The binder covered a patch of loops and flanking helices on a bacterial sulfate transporter subunit, a surface where charged side chains lay among prolines, glycines and threonines. All structures and binding effects described here were computed, and none was measured.

Target sequence: MKTTALRSALALACGALLLAATGCEEKKTTTAAPEGSASAPAQVAKLSVASYDPTRELYQELNPAFERWYKQTTGKDVDVETDHGPSGKQARDIAAGKETDVAALSVDFDIDTIAKAGLLPAAWRERLPNGSVPYTSAVIFMVRKGNPKQVKGWEDLARPEVVSLCPDPKTGGGARWIYLSTWAHAARKAKADGRTDAEAEAAAREFTAKVYDDAILDPAMRGSSTRFILQRTGDVLFGWENEILQIAADPATADQFEVVLPSDSITIEVPLAVVDKVAERHGVKEIAEAYVKFHFSDEGQELIAKRYNRPYSEAIAKQHAERLKPLTLFRFKDHFTDWPTVMNVHFSQGAELDKMRKK

Starting binder sequence: MSKEEFKEFFKEKFGLTDDEVEFLFDKYLSDVYYGLEEYMDFYDIDDFEEGVEKFFEEYPYELESIEEFILDEFGR

Folding the sequences together gives this model.
Amino acid sequence: MKTTALRSALALACGALLLAATGCEEKKTTTAAPEGSASAPAQVAKLSVASYDPTRELYQELNPAFERWYKQTTGKDVDVETDHGPSGKQARDIAAGKETDVAALSVDFDIDTIAKAGLLPAAWRERLPNGSVPYTSAVIFMVRKGNPKQVKGWEDLARPEVVSLCPDPKTGGGARWIYLSTWAHAARKAKADGRTDAEAEAAAREFTAKVYDDAILDPAMRGSSTRFILQRTGDVLFGWENEILQIAADPATADQFEVVLPSDSITIEVPLAVVDKVAERHGVKEIAEAYVKFHFSDEGQELIAKRYNRPYSEAIAKQHAERLKPLTLFRFKDHFTDWPTVMNVHFSQGAELDKMRKK
Amino acid sequence: MSKEEFKEFFKEKFGLTDDEVEFLFDKYLSDVYYGLEEYMDFYDIDDFEEGVEKFFEEYPYELESIEEFILDEFGR
């Protein structure tokens, strides 16, 4: 309500005023009420969204598109506010009381953390199409123009003369997907060569250790891209398809690099959900539901594809096939038990990643 | 640790204006901030200055990259 300056002045005079010692029926007045009941109160609903860093550019386009759609279909304004940060930390903060209406995070385990806090249903995956995954990414490579080290696939990352860059799985949730794609590729190759499950696991450990022992690991997803582009460090960047394709399409950098598609790659599934208890408390649950459904609409799917993400819509994906080329994709659930196990086995202190990075 | 504490640290360290630190954060440091936050959470480090020191000991190229970006962008 009140202007701070007026309160300060009145506080001094208030030594005189305490004013309103009398319960006038309406105390002073507070005097200085706004004009009016004739003025409409603020009518712009606010929707709070928590998301993960590789999605920043997507939401810069998707949020205004939803706001226009909402205005056109309901006559009402909405202001969508997205906070970007590490997916796991977003989930823990929401579970601990952060006032977030929608979670659009990098792994379904993080949404399960919110569900375990009782803030949304355990069966949240069933509420939206495709297990509540509106789009995916994958791991692909970028090399310098002319591909001077002849990097053609995963096995070339282990060559000692090839200097690779990627984000560090210890500090980045998106980097964990890259590490798991590296691991699962090697396990899949060993099994295709007739090895047992135990031999495939050993091959995956050995291969991943060769890749990660020598790689330049950046604590942030974009730090590895920036280092590759601006400092001319390294021979190959490997990371999220949408990030790499954006660089390759940017006229400022397109002439400097080539994209290399590996033989196979992991499907990076990016889920979202309404945080029911928070959205209900804010009075915006219906808006939040419309917002998550908008991701699955034709307009939402087109914006998703334009930012080089693989849309769940087969029709939209086909329209973008020259930009989002076919890849042989494998799923997390076919190669790994679950995310808690993966975190414990690979990314905890003293676990596989730490052992690989003895330097 | 908050985004504002992080921005104030780099603003003071490199003698940046408010507009310069906001530009640097939007173009580069936001990723560093999130990496630092996850690093400190992983190692259970509560003290901001301890976290920054250990983080740049582990990622020395990151500090060099920040310095080069500032020089290229702001001439310092």

The binder engaged mainly through its third helix, which carried Tyr34, Glu38 and Phe42, and through the stretch from Phe55 to Glu68. Each design made changes to the template, meaning the best binder so far, and was compared with it.

The Phe42Trp+Tyr59Asn variant was predicted to lose affinity. In the third helix, Trp42 reached target Met343 but gave up phenylalanine's contacts with target Lys170 and Gln349. In the loop after the fourth helix, Asn59 still touched target Pro219 but, probably being too short, lost tyrosine's hydrogen bond to target Asp168.

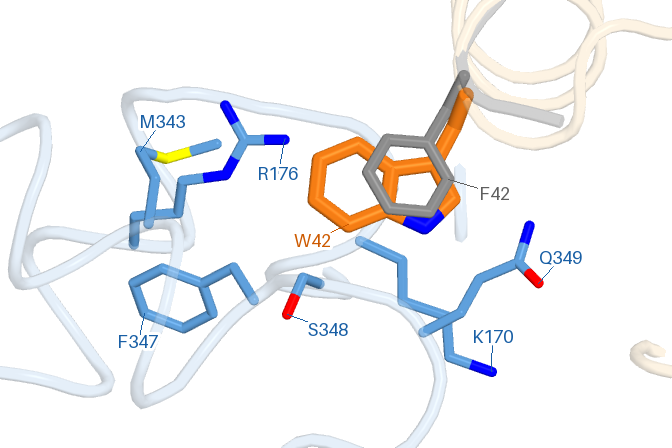
Phe42Trp near target Lys170, Met343 and Gln349, with the old binder laid onto the new pose; in close-ups, old side chains are gray, new ones orange and target residues blue. Here and below, any dashes link polar atoms that lie close in one sampled model; the description keeps to bonds found in a majority of the models.

With Glu38Trp+Glu68Thr, predicted affinity fell. Trp38 lay against target Thr171 as glutamate had, and Thr68, in the fifth helix, kept the hydrogen bond to target Gln231 while adding packing. The cost may have arisen nearby, where binder Phe42 lost its backbone hydrogen bond to target Gln349 and binder Tyr43 stopped packing against target Lys170.

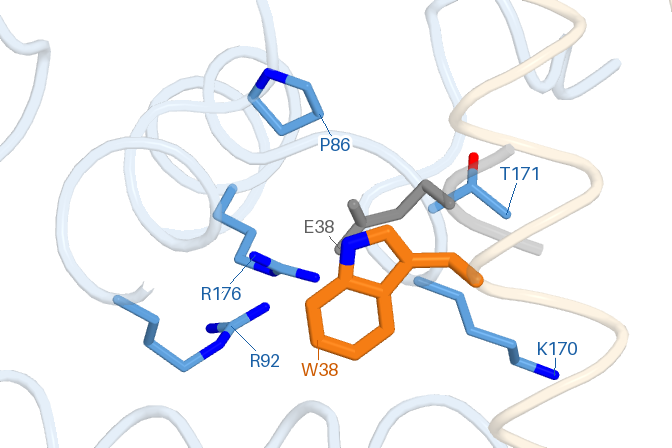
Glu38Trp near target Arg92, Thr171 and Arg176.

Tyr59Met+Tyr61Asp appeared detrimental to binding in the model. The variant could not be placed reliably, so its contacts were unknown. Methionine lacked the hydroxyl that Tyr59 had offered target Asp168, a possible but unconfirmed cause.

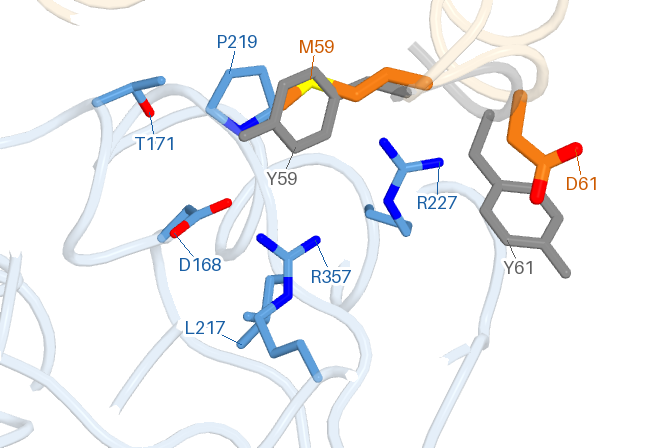
Tyr59Met+Tyr61Asp laid onto the earlier design's pose, near target Asp168, Pro219 and Arg227.

Predicted engagement of the target by the Gly35Asn+Phe55Ile variant waned, again with an uncertain pose. In the template, binder Gly35 had grazed target Pro219 and binder Phe55 had rested on it. A polar amide and the loss of an aromatic ring might each have suited that nonpolar proline poorly.

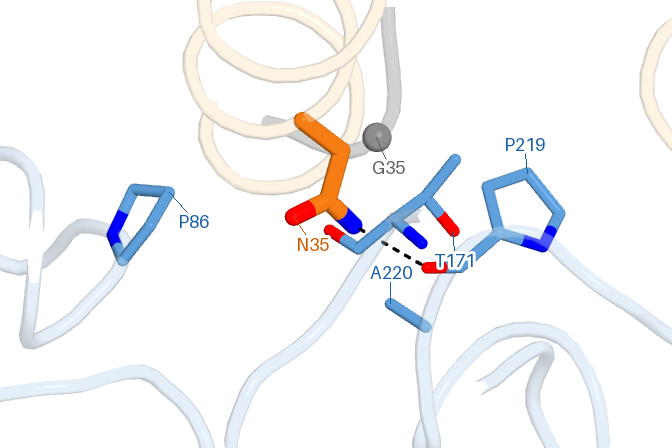
Gly35Asn near target Thr171 and Pro219.

The Phe42Tyr+Tyr61Ala variant roughly kept its predicted affinity. Tyr42 hydrogen-bonded to the backbone of target Phe347 and Gln349 but packed less widely than phenylalanine. Ala61 retained the bond to target Arg227, which used the binder's backbone and so needed no ring. The starting binder remained the template.

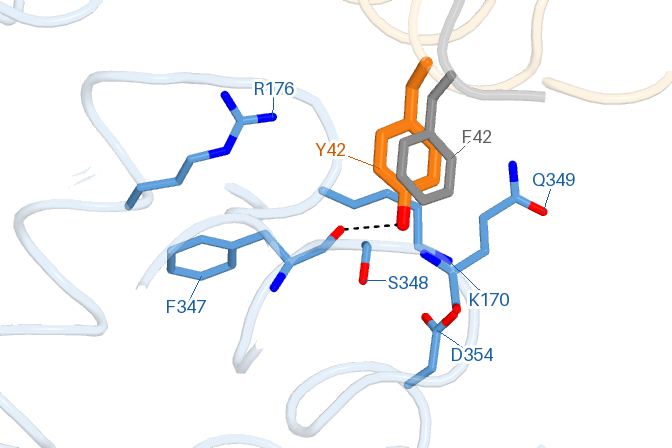
Phe42Tyr near target Phe347, Ser348 and Gln349.

With Phe42Tyr+Ser65Ile, predicted affinity rose. The pose shifted, and Tyr42 kept the original packing while adding hydrogen bonds to target Asp354 and the backbone of target Ser348. In the fifth helix, Ile65 gave up serine's hydrogen bonds to target Arg227 and Gln231 and made only slight contact. Since Tyr42 had brought no clear gain alongside Ala61, the benefit may have depended on the pairing and the new pose. This design became the template.

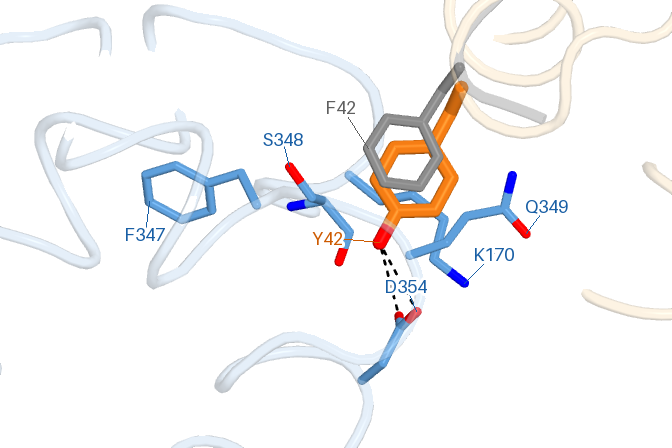
Phe42Tyr near target Ser348, Gln349 and Asp354, with the old binder laid onto the new pose.

Tyr28Lys+Tyr39Leu was predicted to be detrimental to binding. Tyr28, in a binder loop, had lain against target Gly223 and Thr226, whereas the flexible lysine found no lasting partner. Leu39 kept target Thr171 but lost target Lys170. Both rings had probably supplied broad surfaces that their replacements could not match.

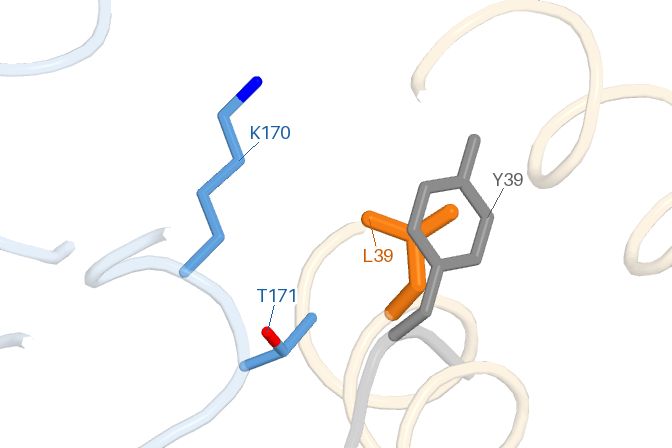
Tyr39Leu near target Lys170 and Thr171.

Modelled engagement by the Tyr28Ser+Glu68Trp variant waned sharply. Ser28 left target Gly223 and Thr226 and merely brushed target Cys14. Trp68 settled against target Leu6 and Leu230, where glutamate had made little contact, yet this did not rescue the design. Both replacements of Tyr28 had now accompanied losses, suggesting that its ring mattered.

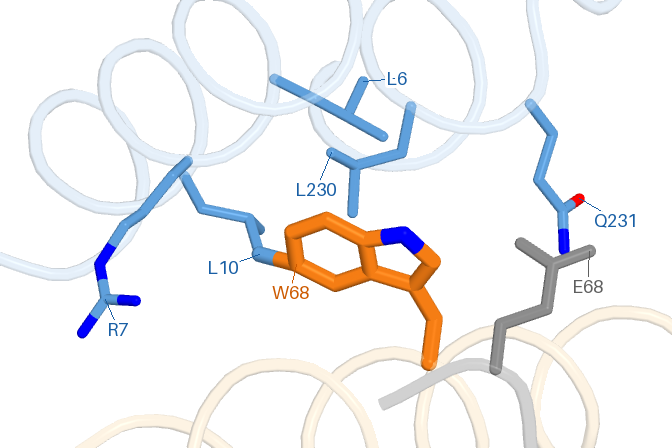
Glu68Trp near target Leu6 and Leu230.

The Gly35Ala+Phe69Trp variant gained predicted affinity. Ala35 packed on target Pro219, which glycine had only grazed, and alanine also generally stabilizes helices. In the fifth helix, Trp69 kept phenylalanine's contact with target Leu10 and added a hydrogen bond to target Thr226, something its ring NH allowed. Binder Glu38 also gained a salt bridge to target Arg176, while binder Glu37 lost one to target Lys89. Both changes entered the template, their separate contributions unknown.

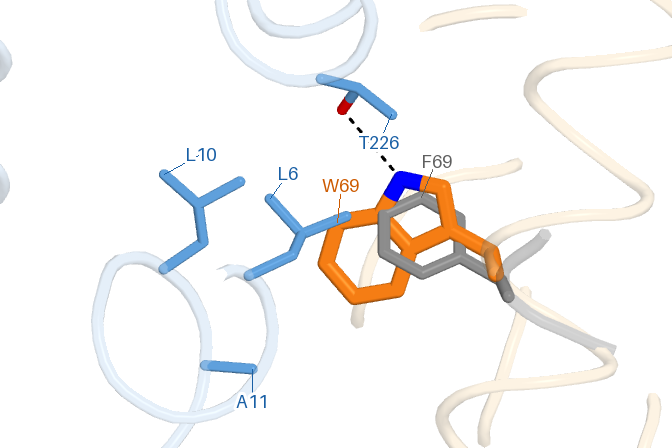
Phe69Trp near target Leu10 and Thr226, with the old binder laid onto the new pose.

With Ala35Pro+Tyr59His, predicted affinity fell steeply. Pro35 still touched target Pro219, but proline lacks a backbone NH and may have strained the third helix. His59 also kept that contact, while losing tyrosine's hydrogen bond to target Asp168 and its packing on target Asp168 and Thr171.

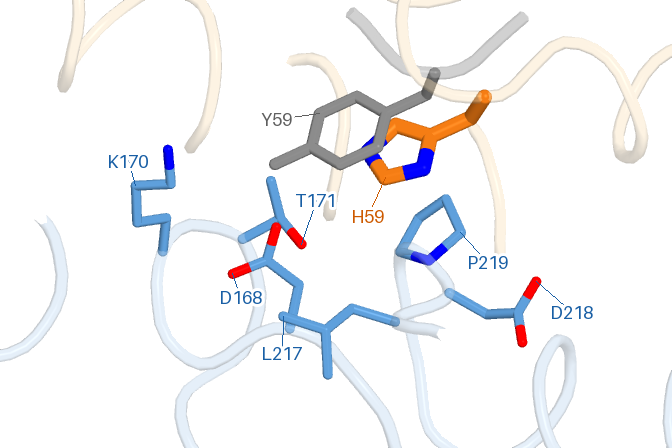
Tyr59His near target Asp168, Thr171 and Pro219.

Glu37Asp+Tyr59Phe appeared detrimental to modelled binding. The shorter Asp37 no longer held contact with target Lys89. Phe59, a tyrosine without the hydroxyl, kept target Pro219 but lost target Asp168 and Thr171. This pointed to the hydroxyl as an anchor, although position 59 was never changed alone.

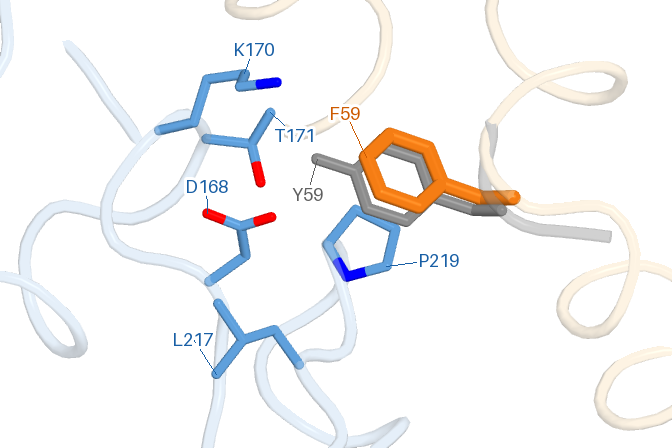
Tyr59Phe near target Asp168, Thr171 and Pro219.

Predicted engagement by the Asp31Gln+Glu37Tyr variant intensified. In the third helix, Asp31 had formed a salt bridge with target Arg56 but sat close to the like charge of target Asp53. Neutral Gln31 removed that repulsion and hydrogen-bonded to the backbone of target Met221 and Arg222. Binder Asp26 took over the salt bridge, and binder Ser30 bonded to target Asp53. Tyr37 packed on target Lys89, as glutamate had. The contacts suggested a larger role for Gln31, though it was not isolated. Both changes joined the template.

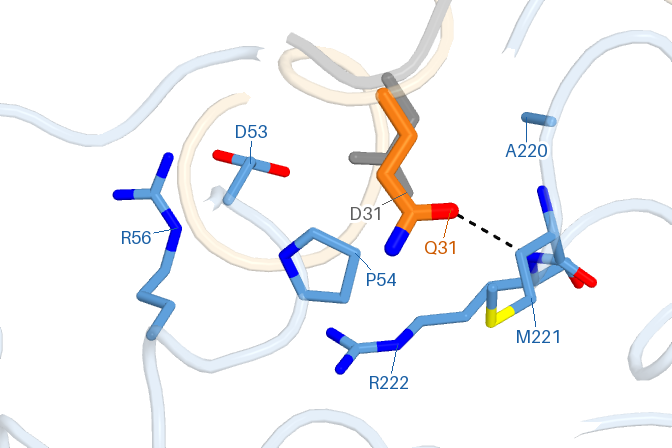
Asp31Gln near target Asp53, Arg56, Met221 and Arg222.

The Asp26Pro+Asp72Phe variant was predicted to keep about the same affinity. In the second helix, Pro26 replaced the salt bridge to target Arg56 with packing. In the fifth, Phe72 lost aspartate's hydrogen bond to the backbone of target Arg7 and moved from target Thr3 and Leu6 toward Leu10 and Ala11. Nonpolar contact may have offset the polar losses, and the template stood.

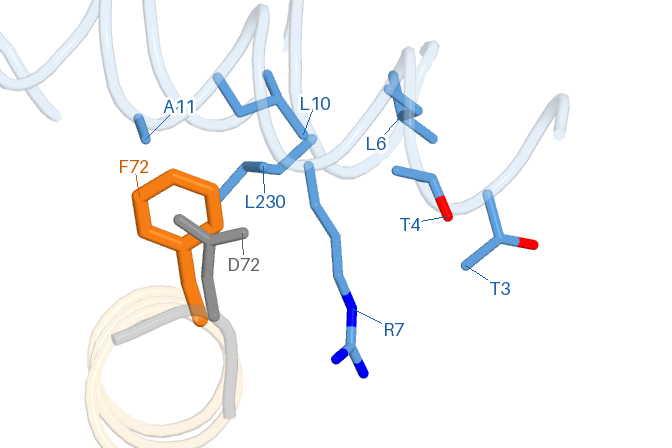
Asp72Phe near target Arg7, Leu10 and Ala11.

With Glu58Tyr+Ile65Asp, predicted affinity dropped greatly. In the fourth helix, Tyr58 traded a salt bridge to target Lys170 for packing. Ile65 had by now nestled against target Gly223 and Thr226, and aspartate exchanged that fit for a salt bridge to target Arg227. The pose shifted, with binder Asp26 and Tyr28 losing contacts. A charge was probably a poor substitute for a nonpolar side chain at position 65.

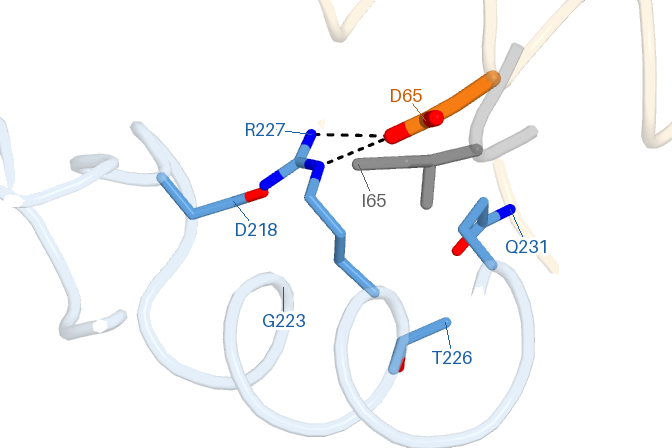
Ile65Asp near target Gly223, Thr226 and Arg227.

Glu64Gln+Asp72Thr appeared largely inconsequential for predicted binding. Position 64, in the fifth helix, only skimmed target Gln231 with either side chain. Thr72 kept the packing on target Thr3, Leu6 and Arg7 without the hydrogen bond, again suggesting that this bond was dispensable. The template was retained.

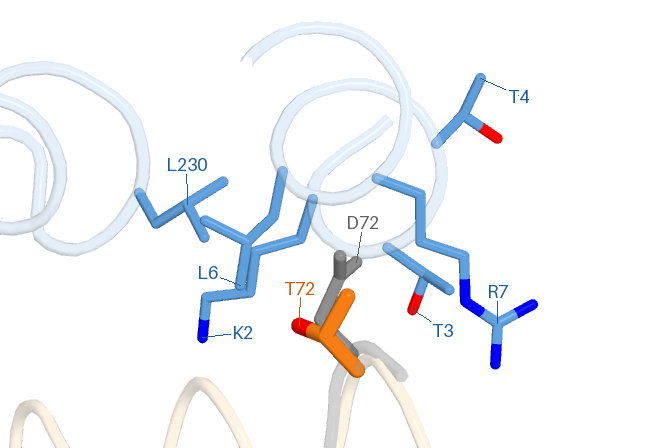
Asp72Thr near target Thr3, Leu6 and Arg7.

The best design overall combined Asp31Gln+Gly35Ala+Glu37Tyr+Phe42Tyr+Ser65Ile+Phe69Trp. It was predicted to bind far better than the starting binder, with a confidently modelled interface.

Final binder sequence: MSKEEFKEFFKEKFGLTDDEVEFLFDKYLSQVYYALYEYMDYYDIDDFEEGVEKFFEEYPYELEIIEEWILDEFGR

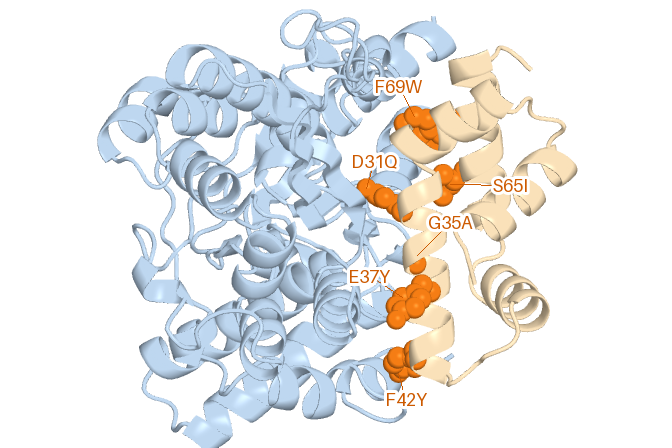
The final complex, with the target pale blue, the binder pale orange and side chains that differ from the start as orange spheres.

The predictions favored aromatic side chains that both packed and hydrogen-bonded: binder Tyr59 at target Asp168, Tyr42 at target Ser348 and Asp354, and Trp69 at target Leu10 and Thr226. Binder Tyr34 and Tyr43 did likewise but were never varied. Nonpolar contact came from binder Ala35 and Phe55 on target Pro219, Tyr28 and Ile65 around target Gly223, Tyr37 on target Lys89, and Tyr39 on target Thr171. Neutral Gln31 suited the neighborhood of target Asp53, while binder Glu38 and Glu58 complemented target Arg176 and Lys170. Binder positions 26, 64 and 72 seemed tolerant.

Because changes came in pairs, each preference remained an inference. Within that limit, the predictions argued against replacing binder Tyr28 or Tyr59, and against asparagine or proline at 35, tryptophan at 38 or 42, and aspartate at 65.